# Substitutions in an antibody Fv against a RidA family protein

The target was a RidA family protein from Pseudomonadota: MPKILVHSSQAPVTGFTDHSKPSPLAQAIRAGDMLYVSGQGPLDPATREVIEGGIAEQTRQTLSNLRAILEAGGASLAQVVNMRVCLRDTADFPAFNEAFRDFMDGEKVTRTCTGGTPHRKGVRVEIDCVAYLG

The starting Fv, numbered sequentially along each chain, was: VH: EVQLVESGGGLIQPGGSLRLSCAASGLTFKSTQMHWVRQAPGKGLEWVSVLFKSGRTYYADSVKGRFTISRNNSKNTLYLQMNSLRAEDTAIYYCARYVNIQLDSWGQGTLVTVSS VL: DIQMTQSPSSVSASVGDRVTITCRASQGISYGLAWYQQKPGKAPQLLIYAASNLASGVPPRFSGSGSGTDFTLTITSLQPEDFASYYCQQNFYGDGLTFGGGTKVEIK

The two are predicted to dock like this:
Amino acid sequence: MPKILVHSSQAPVTGFTDHSKPSPLAQAIRAGDMLYVSGQGPLDPATREVIEGGIAEQTRQTLSNLRAILEAGGASLAQVVNMRVCLRDTADFPAFNEAFRDFMDGEKVTRTCTGGTPHRKGVRVEIDCVAYLG
Amino acid sequence: EVQLVESGGGLIQPGGSLRLSCAASGLTFKSTQMHWVRQAPGKGLEWVSVLFKSGRTYYADSVKGRFTISRNNSKNTLYLQMNSLRAEDTAIYYCARYVNIQLDSWGQGTLVTVSS
Amino acid sequence: DIQMTQSPSSVSASVGDRVTITCRASQGISYGLAWYQQKPGKAPQLLIYAASNLASGVPPRFSGSGSGTDFTLTITSLQPEDFASYYCQQNFYGDGLTFGGGTKVEIK
Repeated sequence: MPKILVHSSQAPVTGFTDHSKPSPLAQAIRAGDMLYVSGQGPLDPATREVIEGGIAEQTRQTLSNLRAILEAGGASLAQVVNMRVCLRDTADFPAFNEAFRDFMDGEKVTRTCTGGTPHRKGVRVEIDCVAYLG
Repeated sequence: EVQLVESGGGLIQPGGSLRLSCAASGLTFKSTQMHWVRQAPGKGLEWVSVLFKSGRTYYADSVKGRFTISRNNSKNTLYLQMNSLRAEDTAIYYCARYVNIQLDSWGQGTLVTVSS
Repeated sequence: DIQMTQSPSSVSASVGDRVTITCRASQGISYGLAWYQQKPGKAPQLLIYAASNLASGVPPRFSGSGSGTDFTLTITSLQPEDFASYYCQQNFYGDGLTFGGGTKVEIK
């Protein structure tokens, strides 16, 4: 069963910034009926910079980037079965969760949300996901 | 078995409008990602637009602002509304289903000719 | 947009010949390339996906290879039904597909 790489032109480039070497990451990988999406942050897809704004704006941009990648892979948010969320500051959880609820618009997922340090400066939230297309 | 049948092509003057239809059988249209691809006479294939399962859309730069892809799920029909038509839009237009990261089923195409 | 440069634009060949078609992407696309066959007056049909995997029902005389920017389609023993046009297509970006210019394989 081949791994099929998936990328969206409407989501930021994922991986290392070393121009002399290929990135070790794909935005997503399709394997059979499963689609695995690399962690996304609140980068503007066009500028590749962290957007201005607080946790609510960053959450919406992060989820929008995930949605674009899911769609390029032939999936939708409705097919997501699991998400992992990393918040830089767990005090952000209530505002994060409200933006998440609004964006998901009734779609249900399993989710783990933990505190941590997303690797890119200025990033308050990072999310990955897995979708089932079966 | 999936079948896709395009219709609505014809001869139109530059600046005119035309709506193409793609009827489908053998698939659940509302949960299917669909594309339009065109082919100018004697030329290669050119991607035109995508309609995602969610209803979100994207367009090739050559048609952005002039073409609109849409669907009617109750009629199981995909549409391409083409406005401000130009001579370079002359082509056979195909609808195609996107499954497993490729266009696995195509219609027979419908010819649009844009000529003064 | 990722531009796909396909060559040759046409090739004349006999039944039994080996035919090689190349496709070059304007940027790295990993294995995100498909090949389609289009017979005269017909819609394209998927031949190869993910650079090297045969679509269902495709005979083993067809093969695809390559990654990154340079890809080939090979027909090892041309049959009468293989006289057609062949197109490569990048699907590295699933929401912005682009095709090569095509290669017409004609009977010599």

All structures and binding changes described here were predicted by computation, and none was observed experimentally.

## Trial 1: VH R56V + VH I101V

VH R56V + VH I101V ranked far worse than the starting design. VH R56, in CDR-H2, had formed a salt bridge with target E71 while lying near the like-charged R67. VH I101, in CDR-H3, had packed against target I4, V6, R30 and G73. Valine removed the charge at one site and shortened the side chain at the other, but the variant had no reliable pose to show which mattered.

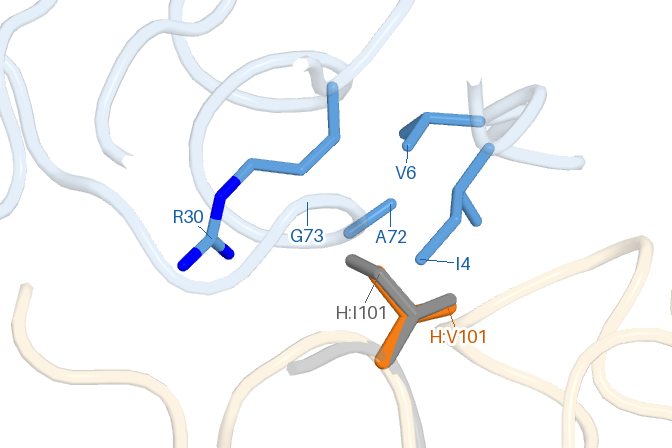
VH I101V near target I4, V6, R30 and G73, with the old side chain gray, the new one orange and target residues blue. Throughout, dashed lines are the polar contacts of just the one model drawn; the text counts only contacts that most of the models share.

## Trial 2: VL F92L + VL G94I

VL F92L + VL G94I was predicted to be severely damaging. Both original CDR-L3 residues had made backbone hydrogen bonds with the backbone of target H7, and VL F92 had also packed against it. The variant could not be placed confidently. A branched residue replacing glycine may have distorted the loop, though the lost ring could also have contributed.

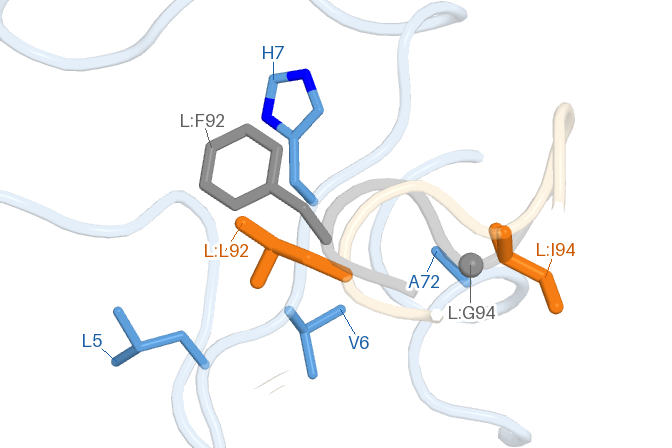
VL F92L and VL G94I near target L5, V6, H7 and A72.

## Trial 3: VH I101E + VL Y93Q

VH I101E + VL Y93Q ranked far below the starting design, with no dependable pose. Glutamate brought charge to the largely nonpolar patch around target I4 and V6, a cost that nearby R30 may not have offset. Glutamine removed the CDR-L3 ring that had lain along target H7, S8 and S9.

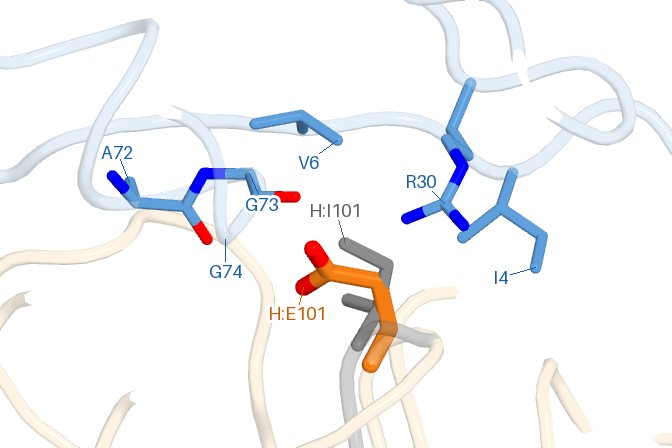
VH I101E, laid onto the earlier design's pose, near target I4, V6, R30 and G73.

## Trial 4: VH Y58V + VL G96L

VH Y58V + VL G96L ranked better and became the best design so far. In CDR-H2, VH V58 kept the packing on target Q10 that tyrosine had provided. In CDR-L3, VL L96 reached target S9, where glycine had made no stable contact. VH R56 also gained packing on target A68. Fuller coverage of the target loop plausibly helped, although neither substitution was tested alone.

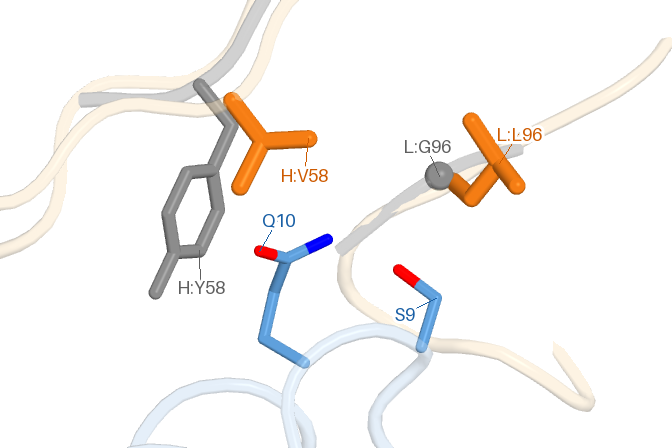
VH Y58V and VL G96L beside target S9 and Q10.

## Trial 5: VH S54V + VH R56H

Against the new best design, VH S54V + VH R56H was predicted to be very damaging. VH S54, in CDR-H2, had hydrogen-bonded to target E71, whereas valine only grazed E71 and S76. VH H56 replaced the salt bridge to E71 with a hydrogen bond and packing, and VH Y98 lost contact with target G74. The glutamate was probably left less well satisfied.

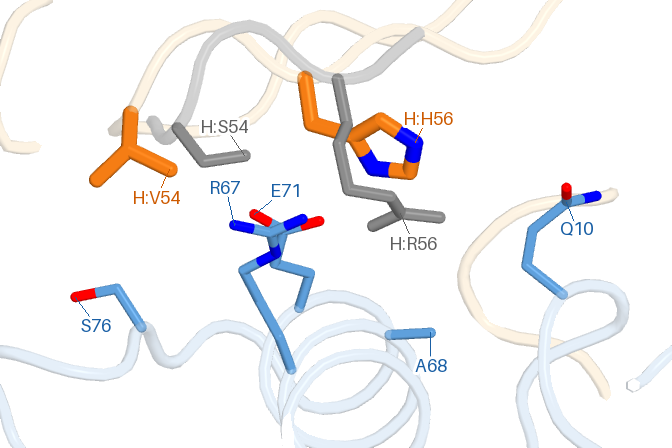
VH S54V and VH R56H near target R67, A68, E71 and S76.

## Trial 6: VH S54N + VL F92T

VH S54N + VL F92T ranked much worse than the best design so far. Yet VH N54 still hydrogen-bonded to target E71, and VL T92 retained both the backbone bond and the packing with target H7. The contacts did not explain the drop.

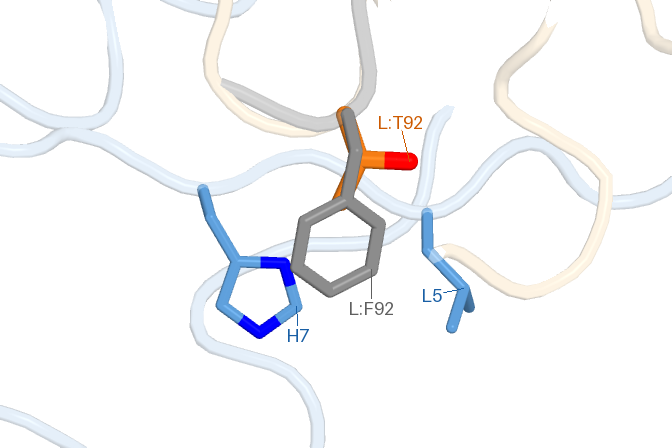
VL F92T beside target L5 and H7.

## Trial 7: VH N100D + VL D95G

VH N100D + VL D95G was predicted to be highly damaging and gave no trustworthy pose. VH N100, in CDR-H3, had hydrogen-bonded to target R30, which aspartate might in principle also do. VL D95, in CDR-L3, had hydrogen-bonded to target S8 and S9, including the S9 backbone. Glycine could not replace that carboxylate, a plausible but unisolated cause.

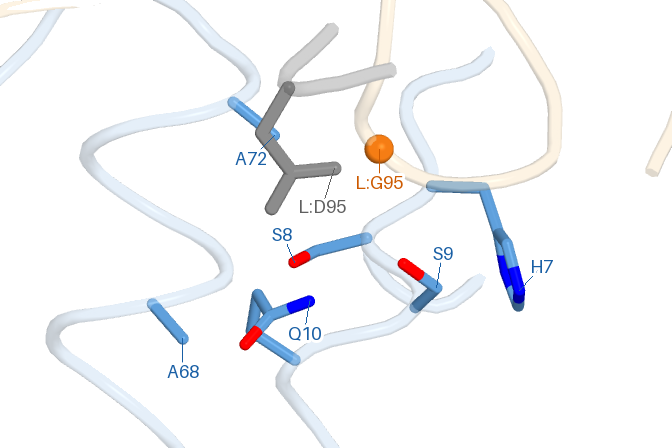
VL D95G near target H7, S8, S9 and Q10.

## Trial 8: VL S30L + VL Y31F

VL S30L + VL Y31F ranked worse. In CDR-L1, VL L30 packed on target L5 as serine had, and neither residue at VL 31 held a lasting contact. Both substitutions removed a hydroxyl, but the contacts revealed no clear cause.

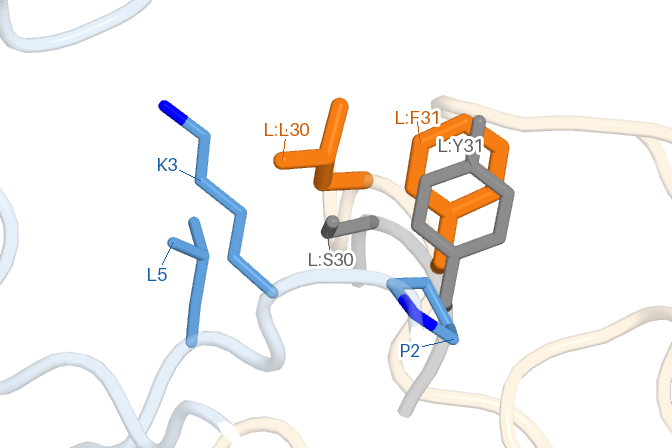
VL S30L and VL Y31F near target P2, K3 and L5.

## Trial 9: VL F92E + VL D95M

VL F92E + VL D95M ranked far worse, and its pose was unresolved. Glutamate replaced the ring against target H7, while methionine removed the carboxylate that had bonded to target S8 and S9. Either loss could have loosened the hold of CDR-L3 on this loop.

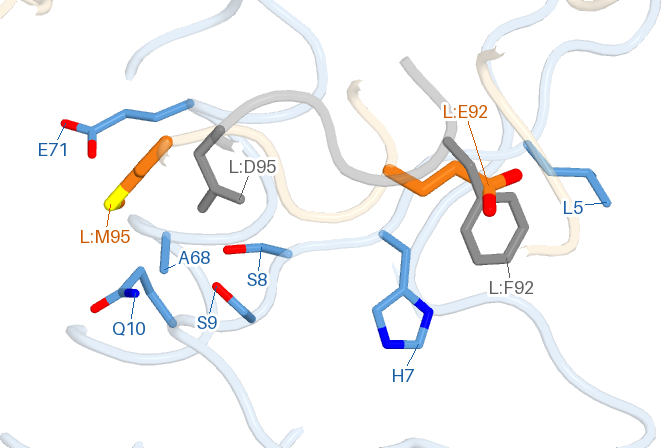
VL F92E and VL D95M near target L5, H7, S8 and S9.

## Trial 10: VH F52M + VL Y93A

VH F52M + VL Y93A was predicted to be strongly damaging. In CDR-H2, VH M52 preserved the packing on target E71, but VL A93 only brushed target H7, where tyrosine had covered H7, S8 and S9. VH I101 lost target I4, while VH S54 gained a backbone hydrogen bond to E71. The missing tyrosine ring seemed the likelier cause.

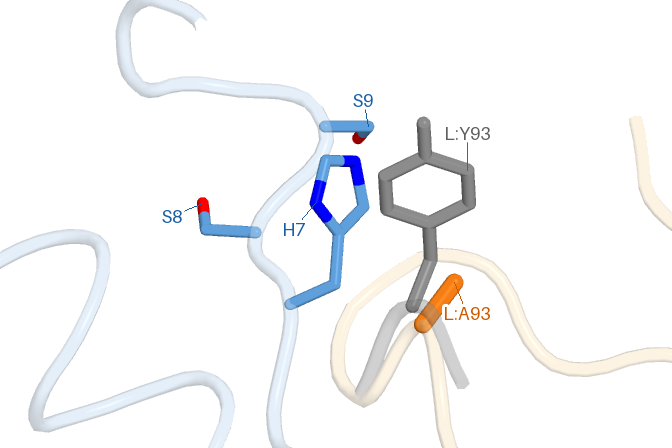
VL Y93A beside target H7, S8 and S9.

## Trial 11: VL S30Y + VL F92N

VL S30Y + VL F92N ranked below the best design so far. VL Y30 still packed on target L5. VL N92 kept the backbone bond to target H7 but traded packing for a further hydrogen bond, which may have been a poor substitute for an aromatic surface.

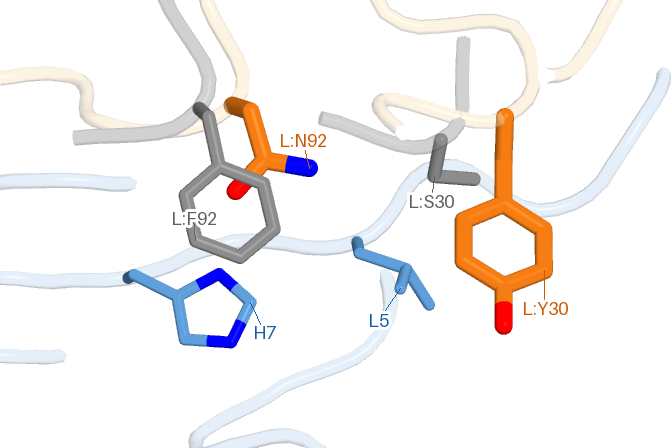
VL S30Y and VL F92N beside target L5 and H7.

## Trial 12: VH Y98P + VL Y93R

VH Y98P + VL Y93R was predicted to be damaging. VH Y98, in CDR-H3, had hydrogen-bonded to the backbone of target A72 and packed on G74, and proline did neither. VL R93 packed on target H7 but left S8 and S9, while VH I101 lost target I4 and R30. A new backbone bond from VH S54 to target E71 apparently did not compensate.

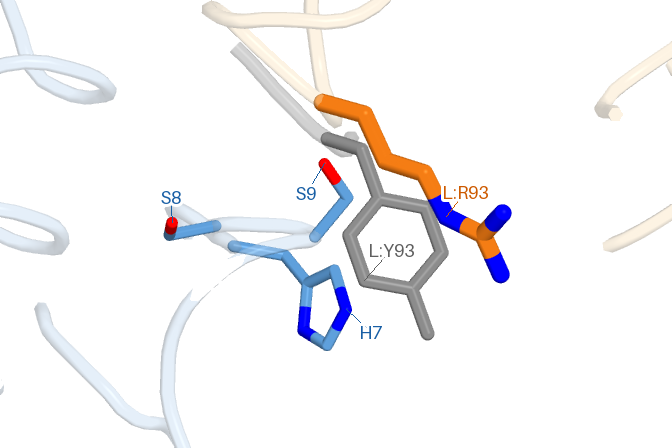
VL Y93R beside target H7, S8 and S9.

## Trial 13: VH Q33H + VH I101L

VH Q33H + VH I101L was predicted to be advantageous and replaced the trial 4 variant as the best design so far. In CDR-H1, glutamine had hardly reached target E71 and G74, whereas VH H33 packed on both and hydrogen-bonded to the A75 backbone. VH L101 gave up packing on target I4 and R30 but stayed against G73, adding a backbone-to-backbone bond.

VH S54 and VH R56 also gained contacts along the target helix, and VH R56 no longer sat close to the charge of target R67. Together, these shifts suggested a closer fit around the helix end, where small residues leave the backbone accessible.

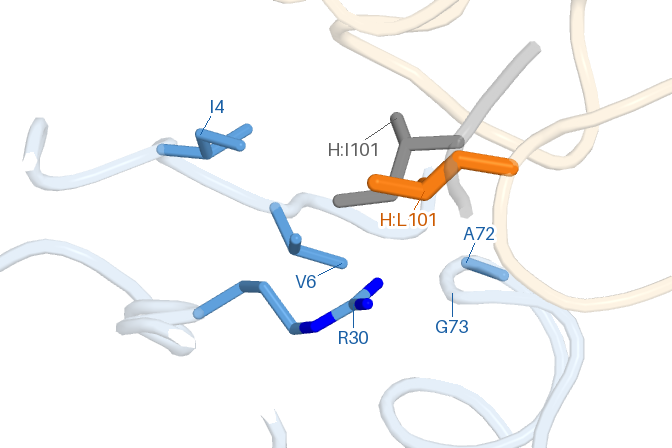
VH I101L near target I4, V6, R30 and G73.

## Trial 14: VH R56S + VL N53T

VH R56S + VL N53T ranked better than the trial 13 variant and was carried forward. VH S56 surrendered the salt bridge with target E71 and the contacts with A68, barely reaching E71. Neither residue at VL 53, in CDR-L2, made steady contact. However, VH F52 gained packing on target A72, and VH N100 on target L133. Removing the long arginine may have let the Fv settle differently. The salt bridge was dispensable here, so its loss alone was an unlikely explanation for trials 1 and 5.

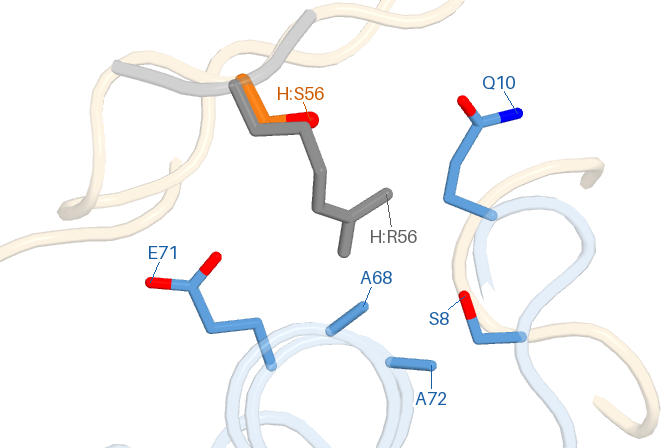
VH R56S near target Q10, A68, E71 and A72.

## Trial 15: VH L101I + VL G94N

VH L101I + VL G94N ranked far worse than the trial 14 variant. VH I101 regained target I4 but lost the backbone bond to G73. VL N94 kept its backbone pairing with target H7, added a bond to that backbone and packed on A72. VH K53 gained target S76, but VH Y98, VH N100 and VL Y93 lost packing on target G73, L133 and S9, respectively. A side chain at VL 94 may have displaced the interface, though the leucine's loss could also have mattered.

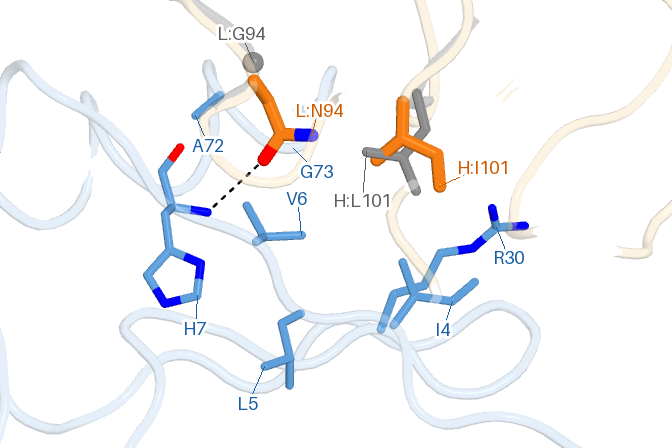
VH L101I and VL G94N near target I4, H7, A72 and G73.

## The resulting design

The trial 14 variant was the best overall, ranking far better than the start with a confidently predicted interface. It carried VH Q33H + R56S + Y58V + I101L and VL N53T + G96L.

Its sequence was: VH: EVQLVESGGGLIQPGGSLRLSCAASGLTFKSTHMHWVRQAPGKGLEWVSVLFKSGSTVYADSVKGRFTISRNNSKNTLYLQMNSLRAEDTAIYYCARYVNLQLDSWGQGTLVTVSS VL: DIQMTQSPSSVSASVGDRVTITCRASQGISYGLAWYQQKPGKAPQLLIYAASTLASGVPPRFSGSGSGTDFTLTITSLQPEDFASYYCQQNFYGDLLTFGGGTKVEIK

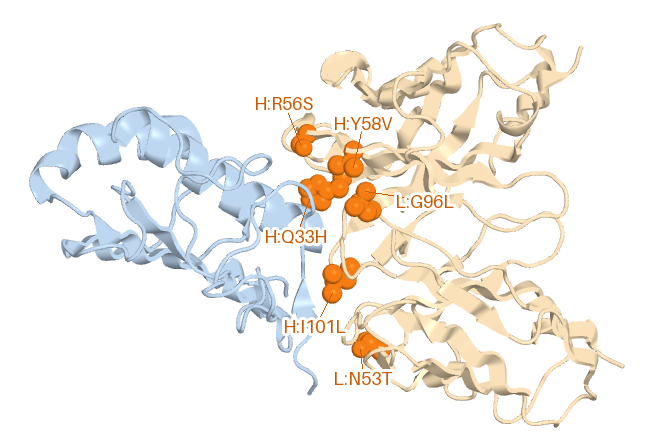
The final complex, with the target pale blue, the binder pale orange and side chains differing from the start as orange spheres.

## What this target wants from a binder

Along the target's H7–Q10 loop, the predictions favored aromatic rings at VL 92 and 93, glycine at VL 94, a hydrogen-bonding aspartate at VL 95, and aliphatic side chains at VL 96 and VH 58. On the preceding stretch, VL S30 bonded to the backbone of target K3 and L5, and VL Y31 packed on P2 and I4.

Around target E71–A75, they favored rings at VH 33, 52 and 98, small hydroxyl side chains at VH 54 and 56, and leucine at VH 101, with VH N100 bonding to target R30. Backbone hydrogen bonds and close packing appeared to matter more than a salt bridge.

The predictions argued against removing the CDR-L3 rings or aspartate, adding bulk at VL 94 or VL 30, replacing VH S54, and placing acids at VH 100 or 101. Because every substitution was tested in a pair, these preferences for individual positions remained inferences.